Interviewer: The target is a bacterial protein containing a transcriptional coactivator p15 (PC4) C-terminal domain, and the binder is an antibody Fv.

Target: MERKELKFEVLNDLGTISESSKGWSKKLTRVIWNEDEPKYDIRAWDSELKKMGKGITLTEKELRELKKLIDKEIEFLDNEK

Starting design: VH: QVQLVQSGAEVKKPGASVKVSCKASGYTSTLYYINWMRQAPGQGLEWMGWIYPNNGTTKYADKFQGRVTFTLDTSISTAYMELSRLRSDDTAVYYCARSLDKLSGFDYWGQGTLVTVSS VL: DVVMTQSPLSLPVTLGQPASISCRSSQSLQFSKHMNFLHWYLQKPGQSPQLLIYKASKRASGVPDRFSGSGSGTDFTLKISRVEAEDVGVYYCMQTRKIPPTFGQGTKLEIK

Predicted complex (target, then binder):
Amino acid sequence: MERKELKFEVLNDLGTISESSKGWSKKLTRVIWNEDEPKYDIRAWDSELKKMGKGITLTEKELRELKKLIDKEIEFLDNEK
Amino acid sequence: QVQLVQSGAEVKKPGASVKVSCKASGYTSTLYYINWMRQAPGQGLEWMGWIYPNNGTTKYADKFQGRVTFTLDTSISTAYMELSRLRSDDTAVYYCARSLDKLSGFDYWGQGTLVTVSS
Amino acid sequence: DVVMTQSPLSLPVTLGQPASISCRSSQSLQFSKHMNFLHWYLQKPGQSPQLLIYKASKRASGVPDRFSGSGSGTDFTLKISRVEAEDVGVYYCMQTRKIPPTFGQGTKLEIK
């Protein structure tokens, strides 16, 4: 049985969500995996964008739904003050 | 309509520096990479590097590392390429071009800027 | 660096006839089964290059359907089904699979 190689390329570094004390950053990126279509990704990366931590990959549709949920919860949090 | 407009031709002496501008319009300029290429007279194309306006990161081709600097003025949607310690073999037309990402083709190009280096 | 080799370097063509340009790379440009990072440009006399084909086979916006691209891995072809006078210029292939992006040496298409 042929062993499949995981392939990815970071297409765009869309921004840093947070940085850890060890130089790793949680980022929003656009990435192409073994598939033909780019997807969005939220995960920790080393400073050179070569090593990846744990994270999640999102379609554009999932990204849009996540935005709605985040906006709703942030509004709630802002009003709790 | 997408447009990249470059600064005008320059004549320089060896040892000088040149700074070429590339003004973007017709799109959200921070979403796209700006690539820099050059083309010596009668020759093919050579990639010099890119700048990604969204986070200001750069990549320089090894041949130009240490002599080229890419900068931005995002308030006027303009990228700059500065090449220092010019030599006669730096005589070329310099182009900027945008790409969606670092693996995409360059879909819009500036008109080119002739830089002539002679004593 | 990935070396890009075009053939022919000079291509005289009769108006209305087909043309074909080959591009070979020293390394595979394939990322996945259907994804090859090879692009084609036309530089008309006195003009900037313009994108014709991206990712081996996808036609750029505004490019006539007489232009088509094919190939994968290390061997790629640009075809023009019926050459028109406006197609005169130098054609370049370019790879973006590996840094630095590199161009072929160019194919000069002329009407004979």

How does the antibody sit?

Designer: Every structure here is modeled, and every outcome is predicted from that modeled interface, not measured. Antibody residues carry HC or LC, for heavy or light chain, and are numbered sequentially along each chain. Unprefixed residues belong to the target.

The HC loops follow the target strand from Glu9 to Leu14, making hydrogen bonds to its backbone and side chains, and form a salt bridge with Arg30. The first LC loop covers Lys7 to Glu9, Ile32 and the loop residue Asp36, while LC Arg97 pairs with Glu9.

Interviewer: What does HC L31R do?

Designer: HC Leu31, in CDR-H1, only grazes Asn12. The replacement is predicted to strengthen binding, and this variant becomes the working design. Arginine rests against Leu14, though HC Tyr52 stops packing against Asn12. The new contact may outweigh the repulsion from nearby Arg30.

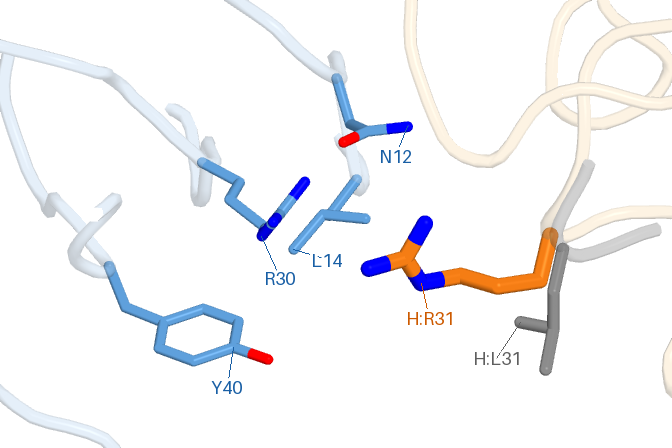
HC L31R, with the old side chain gray, the new one orange, and target Asn12, Leu14, Arg30 and Tyr40 blue. The close-ups each come from a single predicted structure, whose polar contacts are dashed; the text follows the consensus of the predictions, so the two can differ.

Interviewer: And LC H34R?

Designer: LC His34 lies against Asp36 and hydrogen-bonds to it through its own backbone. The prediction is about level, so histidine stays. Arginine finds no lasting contact, despite the acidic loop nearby.

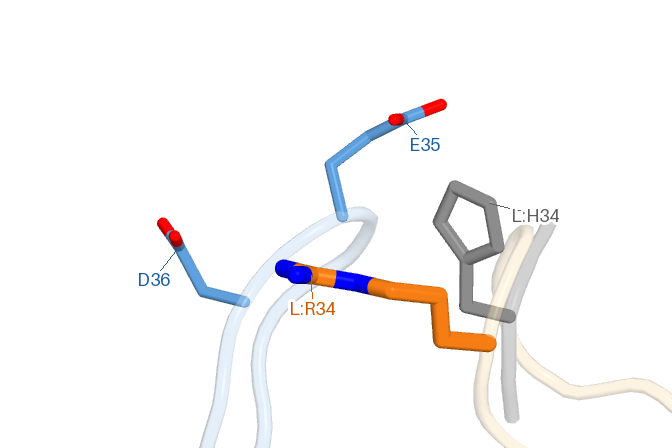
LC H34R beside target Glu35 and Asp36.

Interviewer: What about adding a hydroxyl with LC F31Y?

Designer: LC Phe31 touches Lys7, Phe8, Glu9, Ile32 and Trp33. Tyrosine scores about the same and is not kept. It touches and hydrogen-bonds with Lys7 and Ile32, perhaps offsetting its narrower packing and the loss of the LC Arg97 salt bridge.

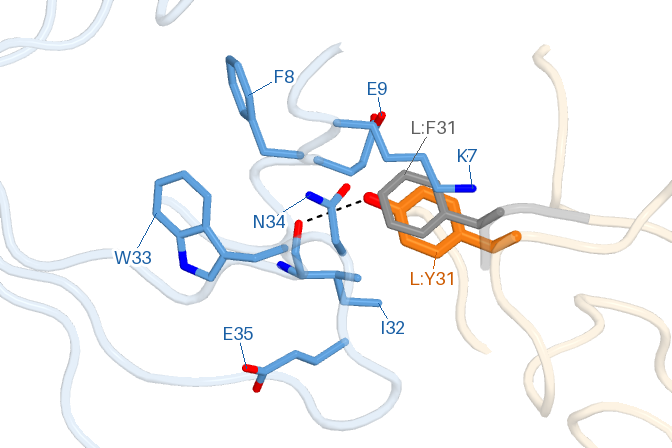
LC F31Y among target Lys7 to Glu9 and Ile32 to Glu35.

Interviewer: How does HC D101P fare?

Designer: HC Asp101, in CDR-H3, sits against Leu11 and supplies the salt bridge to Arg30. Proline is predicted to destabilize the complex greatly and is dropped. No reliable pose emerges, so I can only suspect the missing charge or a constrained backbone.

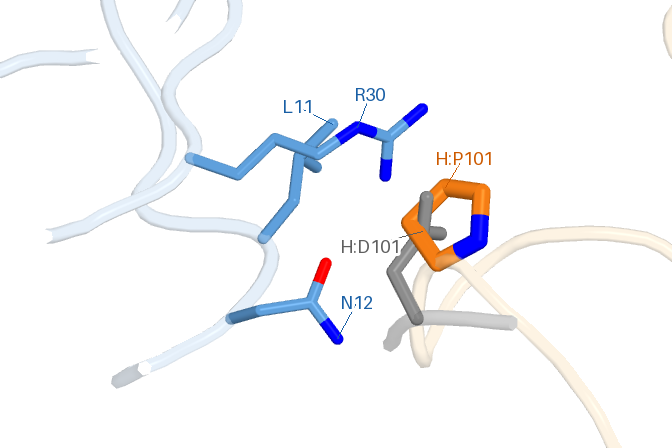
HC D101P laid onto the earlier design's pose, with target Leu11, Asn12 and Arg30.

Interviewer: What happens with LC S32G?

Designer: LC Ser32 hydrogen-bonds to Asp36. Glycine leaves predicted binding essentially unchanged, so serine remains. Glycine merely brushes Asn34, which suggests the serine's bond contributes little.

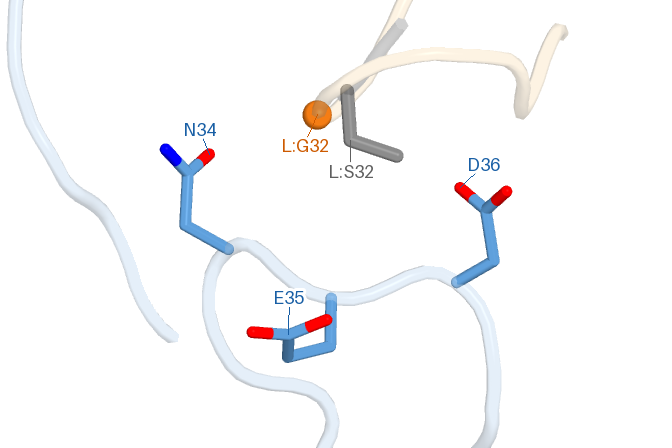
LC S32G near target Asn34, Glu35 and Asp36.

Interviewer: And HC N54E together with HC L100N?

Designer: HC Asn54 hydrogen-bonds to the backbone of Asp13 and Leu14, and the backbone of HC Leu100 bonds to Asn12. The pair comes out ahead in the prediction, and both join the working design. Glutamate only skims Asp13 and Leu14, while HC Asn100 keeps the backbone bond. These contacts don't explain the gain, and neither replacement can be credited alone.

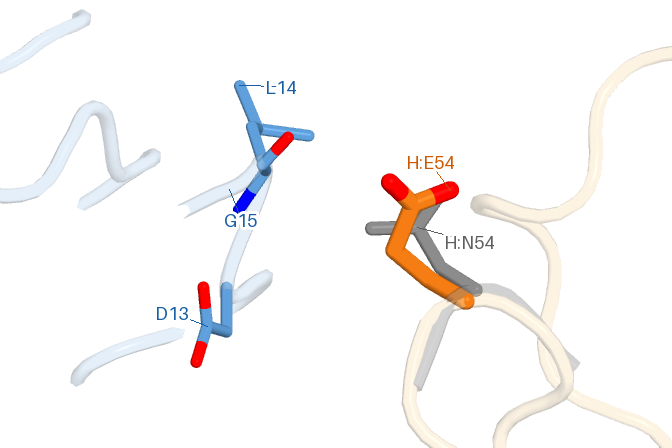
HC N54E beside target Asp13, Leu14 and Gly15.

Interviewer: What does HC D101I give?

Designer: HC Asp101 still meets Leu11 and Arg30. Isoleucine scores far below the working design, so aspartate stays. Its pose is uncertain, but like proline it cannot pair with Arg30, which points toward charge as a shared cause.

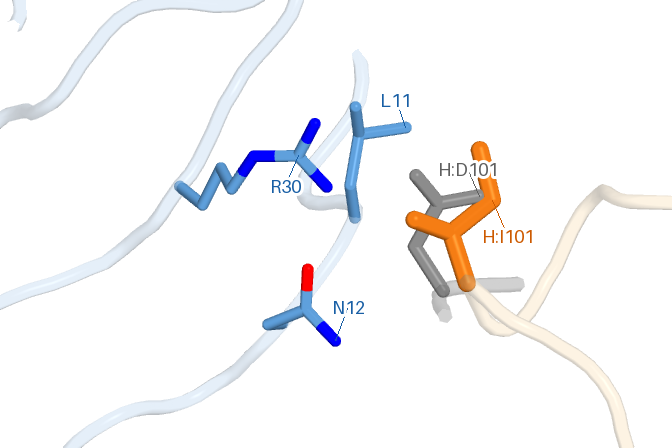
HC D101I with target Leu11, Asn12 and Arg30.

Interviewer: How about a larger side chain, HC L103F?

Designer: HC Leu103 leans on Glu9 and Leu11. Phenylalanine is expected neither to help nor to hurt, and is not adopted. It touches the same residues while LC Phe31 loses Phe8, so the extra bulk seems to add nothing.

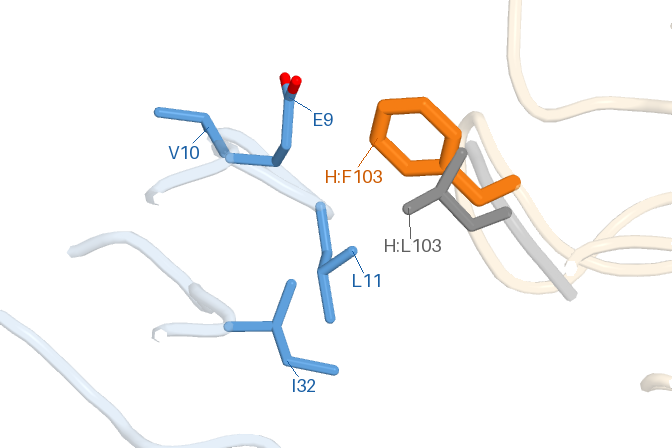
HC L103F with target Glu9, Val10, Leu11 and Ile32.

Interviewer: What of HC Y52I with LC R97K?

Designer: In the working design, HC Tyr52 lies over Asn12 and Asp13 and hydrogen-bonds to the Asp13 backbone, while LC Arg97 pairs with Glu9. This variant is predicted to weaken binding sharply and is discarded. It has no dependable pose. Isoleucine lacks the ring and hydroxyl, and lysine has a shorter reach than arginine, so either could be responsible.

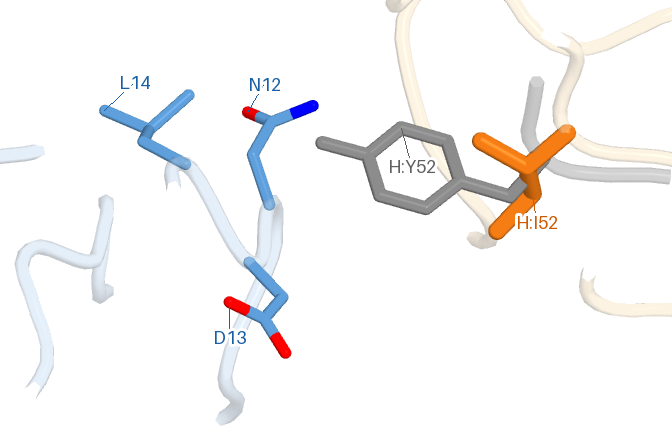
HC Y52I near target Asn12, Asp13 and Leu14.

Interviewer: And LC S32P?

Designer: LC Ser32 now rests against Glu35. Proline is predicted to stabilize the complex and enters the working design. It fits against Ile32, Asn34, Glu35 and Asp36, and neighboring LC Lys33 gains packing and a backbone hydrogen bond with Asp36. HC Glu54 also settles against Leu14, while LC Phe31 loses Trp33. The rigid ring may hold CDR-L1 in a shape that matches the target loop.

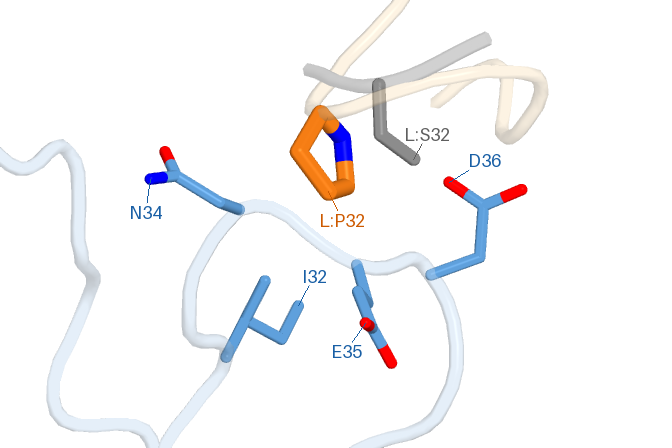
LC S32P with target Ile32, Asn34, Glu35 and Asp36.

Interviewer: How does HC Y33L compare?

Designer: HC Tyr33 hydrogen-bonds to the Leu11 backbone. Leucine is expected to hurt, so tyrosine stays. Leucine makes no consistent contact, and although HC Lys102 gains a salt bridge to Glu9, HC Arg31 and HC Tyr52 lose contacts with Asn12, and HC Glu54 with Leu14. The tyrosine's bond probably helps seat these loops on the strand.

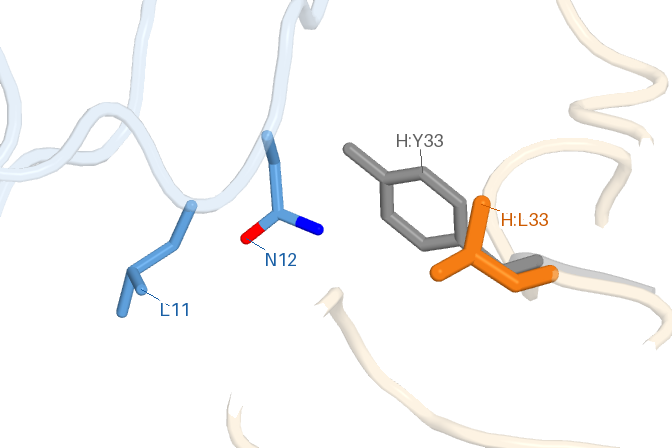
HC Y33L beside target Leu11 and Asn12.

Interviewer: What about HC R31N plus HC D101N?

Designer: HC Arg31 touches Leu14 and bonds through its backbone to Asn12, and HC Asp101 meets Leu11 and Arg30. The variant comes out behind in the prediction and is set aside. The asparagines preserve those contacts except the Arg30 salt bridge. That loss is a plausible cause, since the repulsion from Arg30 is relieved and HC Lys102 gains contacts with Glu9 and Leu11, but the two replacements are not separated.

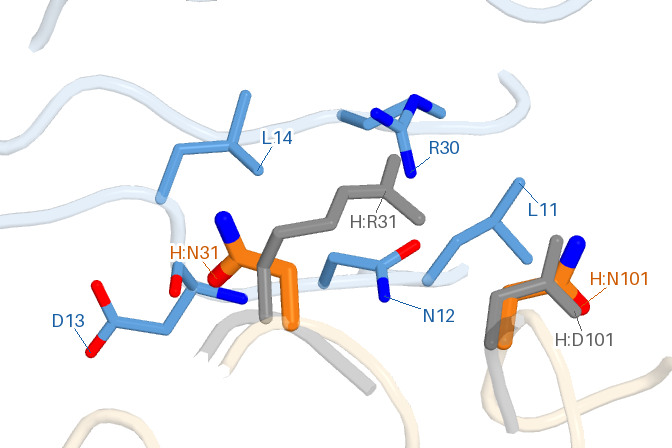
HC R31N and HC D101N with target Leu11 to Leu14 and Arg30.

Interviewer: What does LC P32Y do?

Designer: LC Pro32 contacts Ile32 and Asn34 through Asp36. Tyrosine scores below it and is not kept. It reaches only Glu35, LC Lys33 lets go of Asp36, and HC Leu103 loses Glu9. A larger ring apparently cannot stand in for proline's shape.

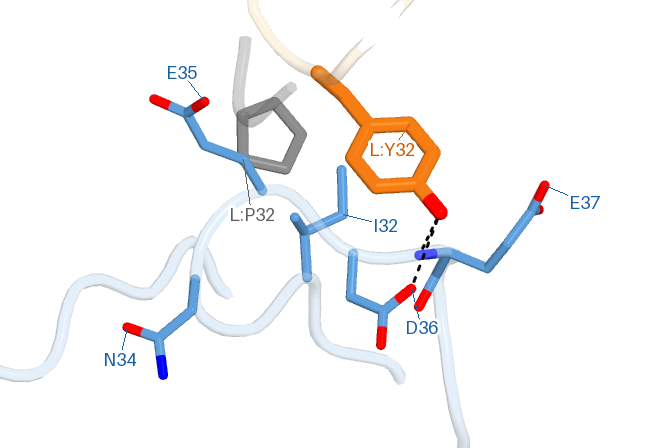
LC P32Y near target Ile32 and Asn34 to Glu37.

Interviewer: And HC Y33T combined with LC P32R?

Designer: HC Tyr33 bonds to the Leu11 backbone, and LC Pro32 nestles against Ile32 and the adjoining loop. Together the replacements are expected to hurt severely, and neither is retained. With no trustworthy pose, I can only infer that disturbing both sites is costly, as other replacements at each suggest.

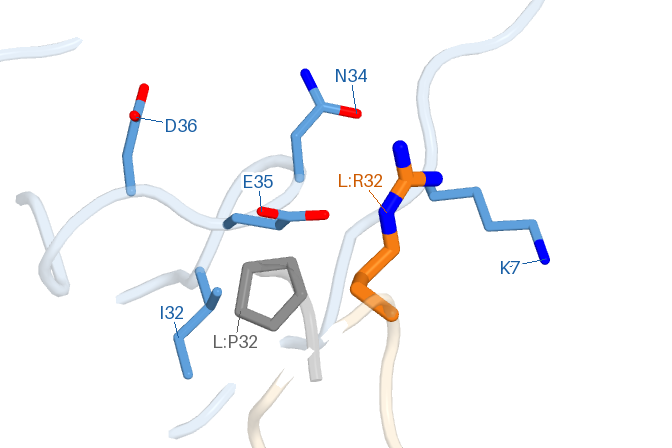
LC P32R with target Lys7, Ile32 and Asn34 to Asp36.

Interviewer: How about HC D101N with LC M35G?

Designer: HC Asp101 contacts Leu11 and Arg30, and LC Met35 lies against Ile32 and Asp36. This pair falls far behind in the prediction, so the working design stands. Asparagine keeps Leu11 without the salt bridge, and glycine holds no stable contact. Despite some gains elsewhere, HC Leu103 and LC Phe31 lose Glu9, and LC Pro32 loses Ile32. Methionine may support the surrounding packing, though its share of the loss is unknown.

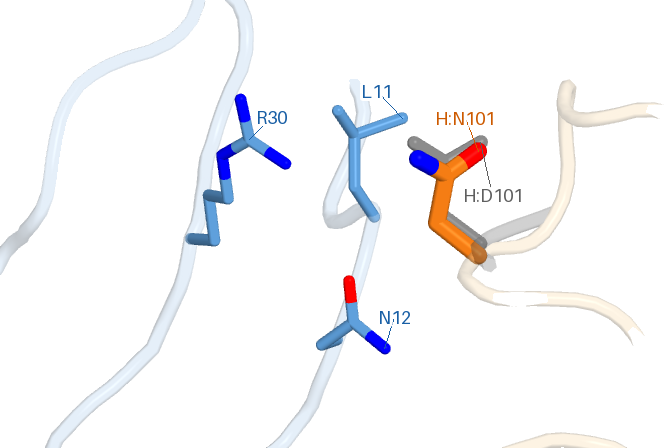
HC D101N beside target Leu11, Asn12 and Arg30.

Interviewer: What happens with LC P32H?

Designer: LC Pro32 again starts against Ile32, Asn34, Glu35 and Asp36. Histidine is predicted to weaken binding greatly, so proline stays. Histidine touches Lys7 and Asn34, while LC Lys33 loses Asp36 and LC Arg97 loses its salt bridge. This too suggests that proline organizes its neighbors.

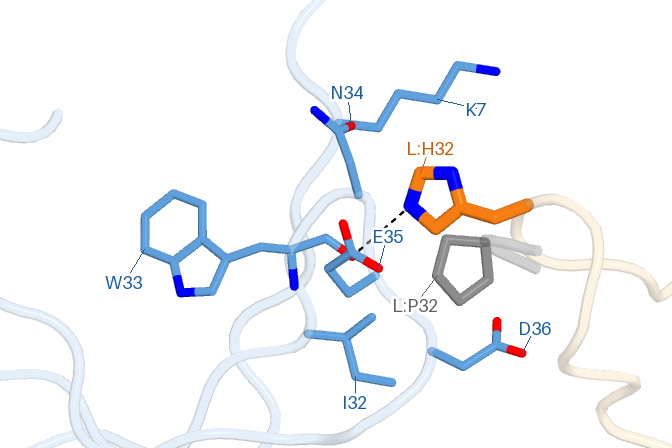
LC P32H with target Lys7 and Ile32 to Asp36.

Interviewer: Which design is best overall?

Designer: The one carrying HC L31R, HC N54E, HC L100N and LC S32P. It scores far above the start, with moderate confidence in its modeled interface.

Final design: VH: QVQLVQSGAEVKKPGASVKVSCKASGYTSTRYYINWMRQAPGQGLEWMGWIYPENGTTKYADKFQGRVTFTLDTSISTAYMELSRLRSDDTAVYYCARSNDKLSGFDYWGQGTLVTVSS VL: DVVMTQSPLSLPVTLGQPASISCRSSQSLQFPKHMNFLHWYLQKPGQSPQLLIYKASKRASGVPDRFSGSGSGTDFTLKISRVEAEDVGVYYCMQTRKIPPTFGQGTKLEIK

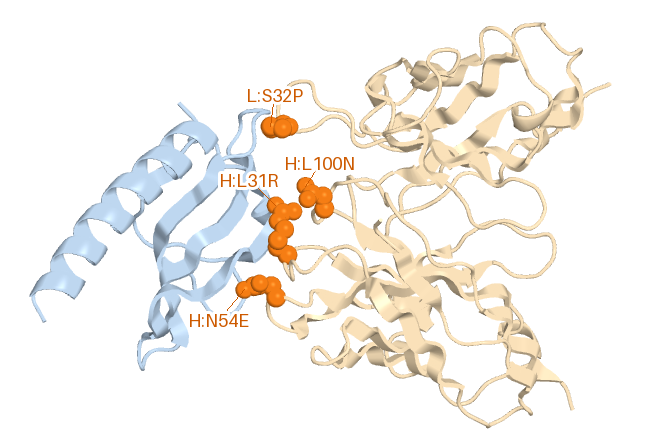
The final complex, with the target pale blue, the binder pale orange, and side chains that differ from the start as orange spheres.

Interviewer: So what does this target want from a binder?

Designer: Along the strand from Val10 to Leu14, the predictions favor hydrogen bonds to the target backbone, notably from tyrosine at HC 33. They also favor aspartate at HC 101, facing Arg30, and arginine over leucine at HC 31, reaching Leu14. HC Glu54 and HC Asn100 are supported only as a pair, as are HC Tyr52 and LC Arg97.

Around Ile32 and the loop from Asn34 to Asp36, they favor compact, rigid proline at LC 32, probably backed by a hydrophobic side chain such as LC Met35. Tyrosine at LC 31, arginine at LC 34 and phenylalanine at HC 103 are tolerated without predicted gain. The changes to avoid are removing the charge at HC 101, shortening HC Tyr33, and putting a bulky residue at LC 32.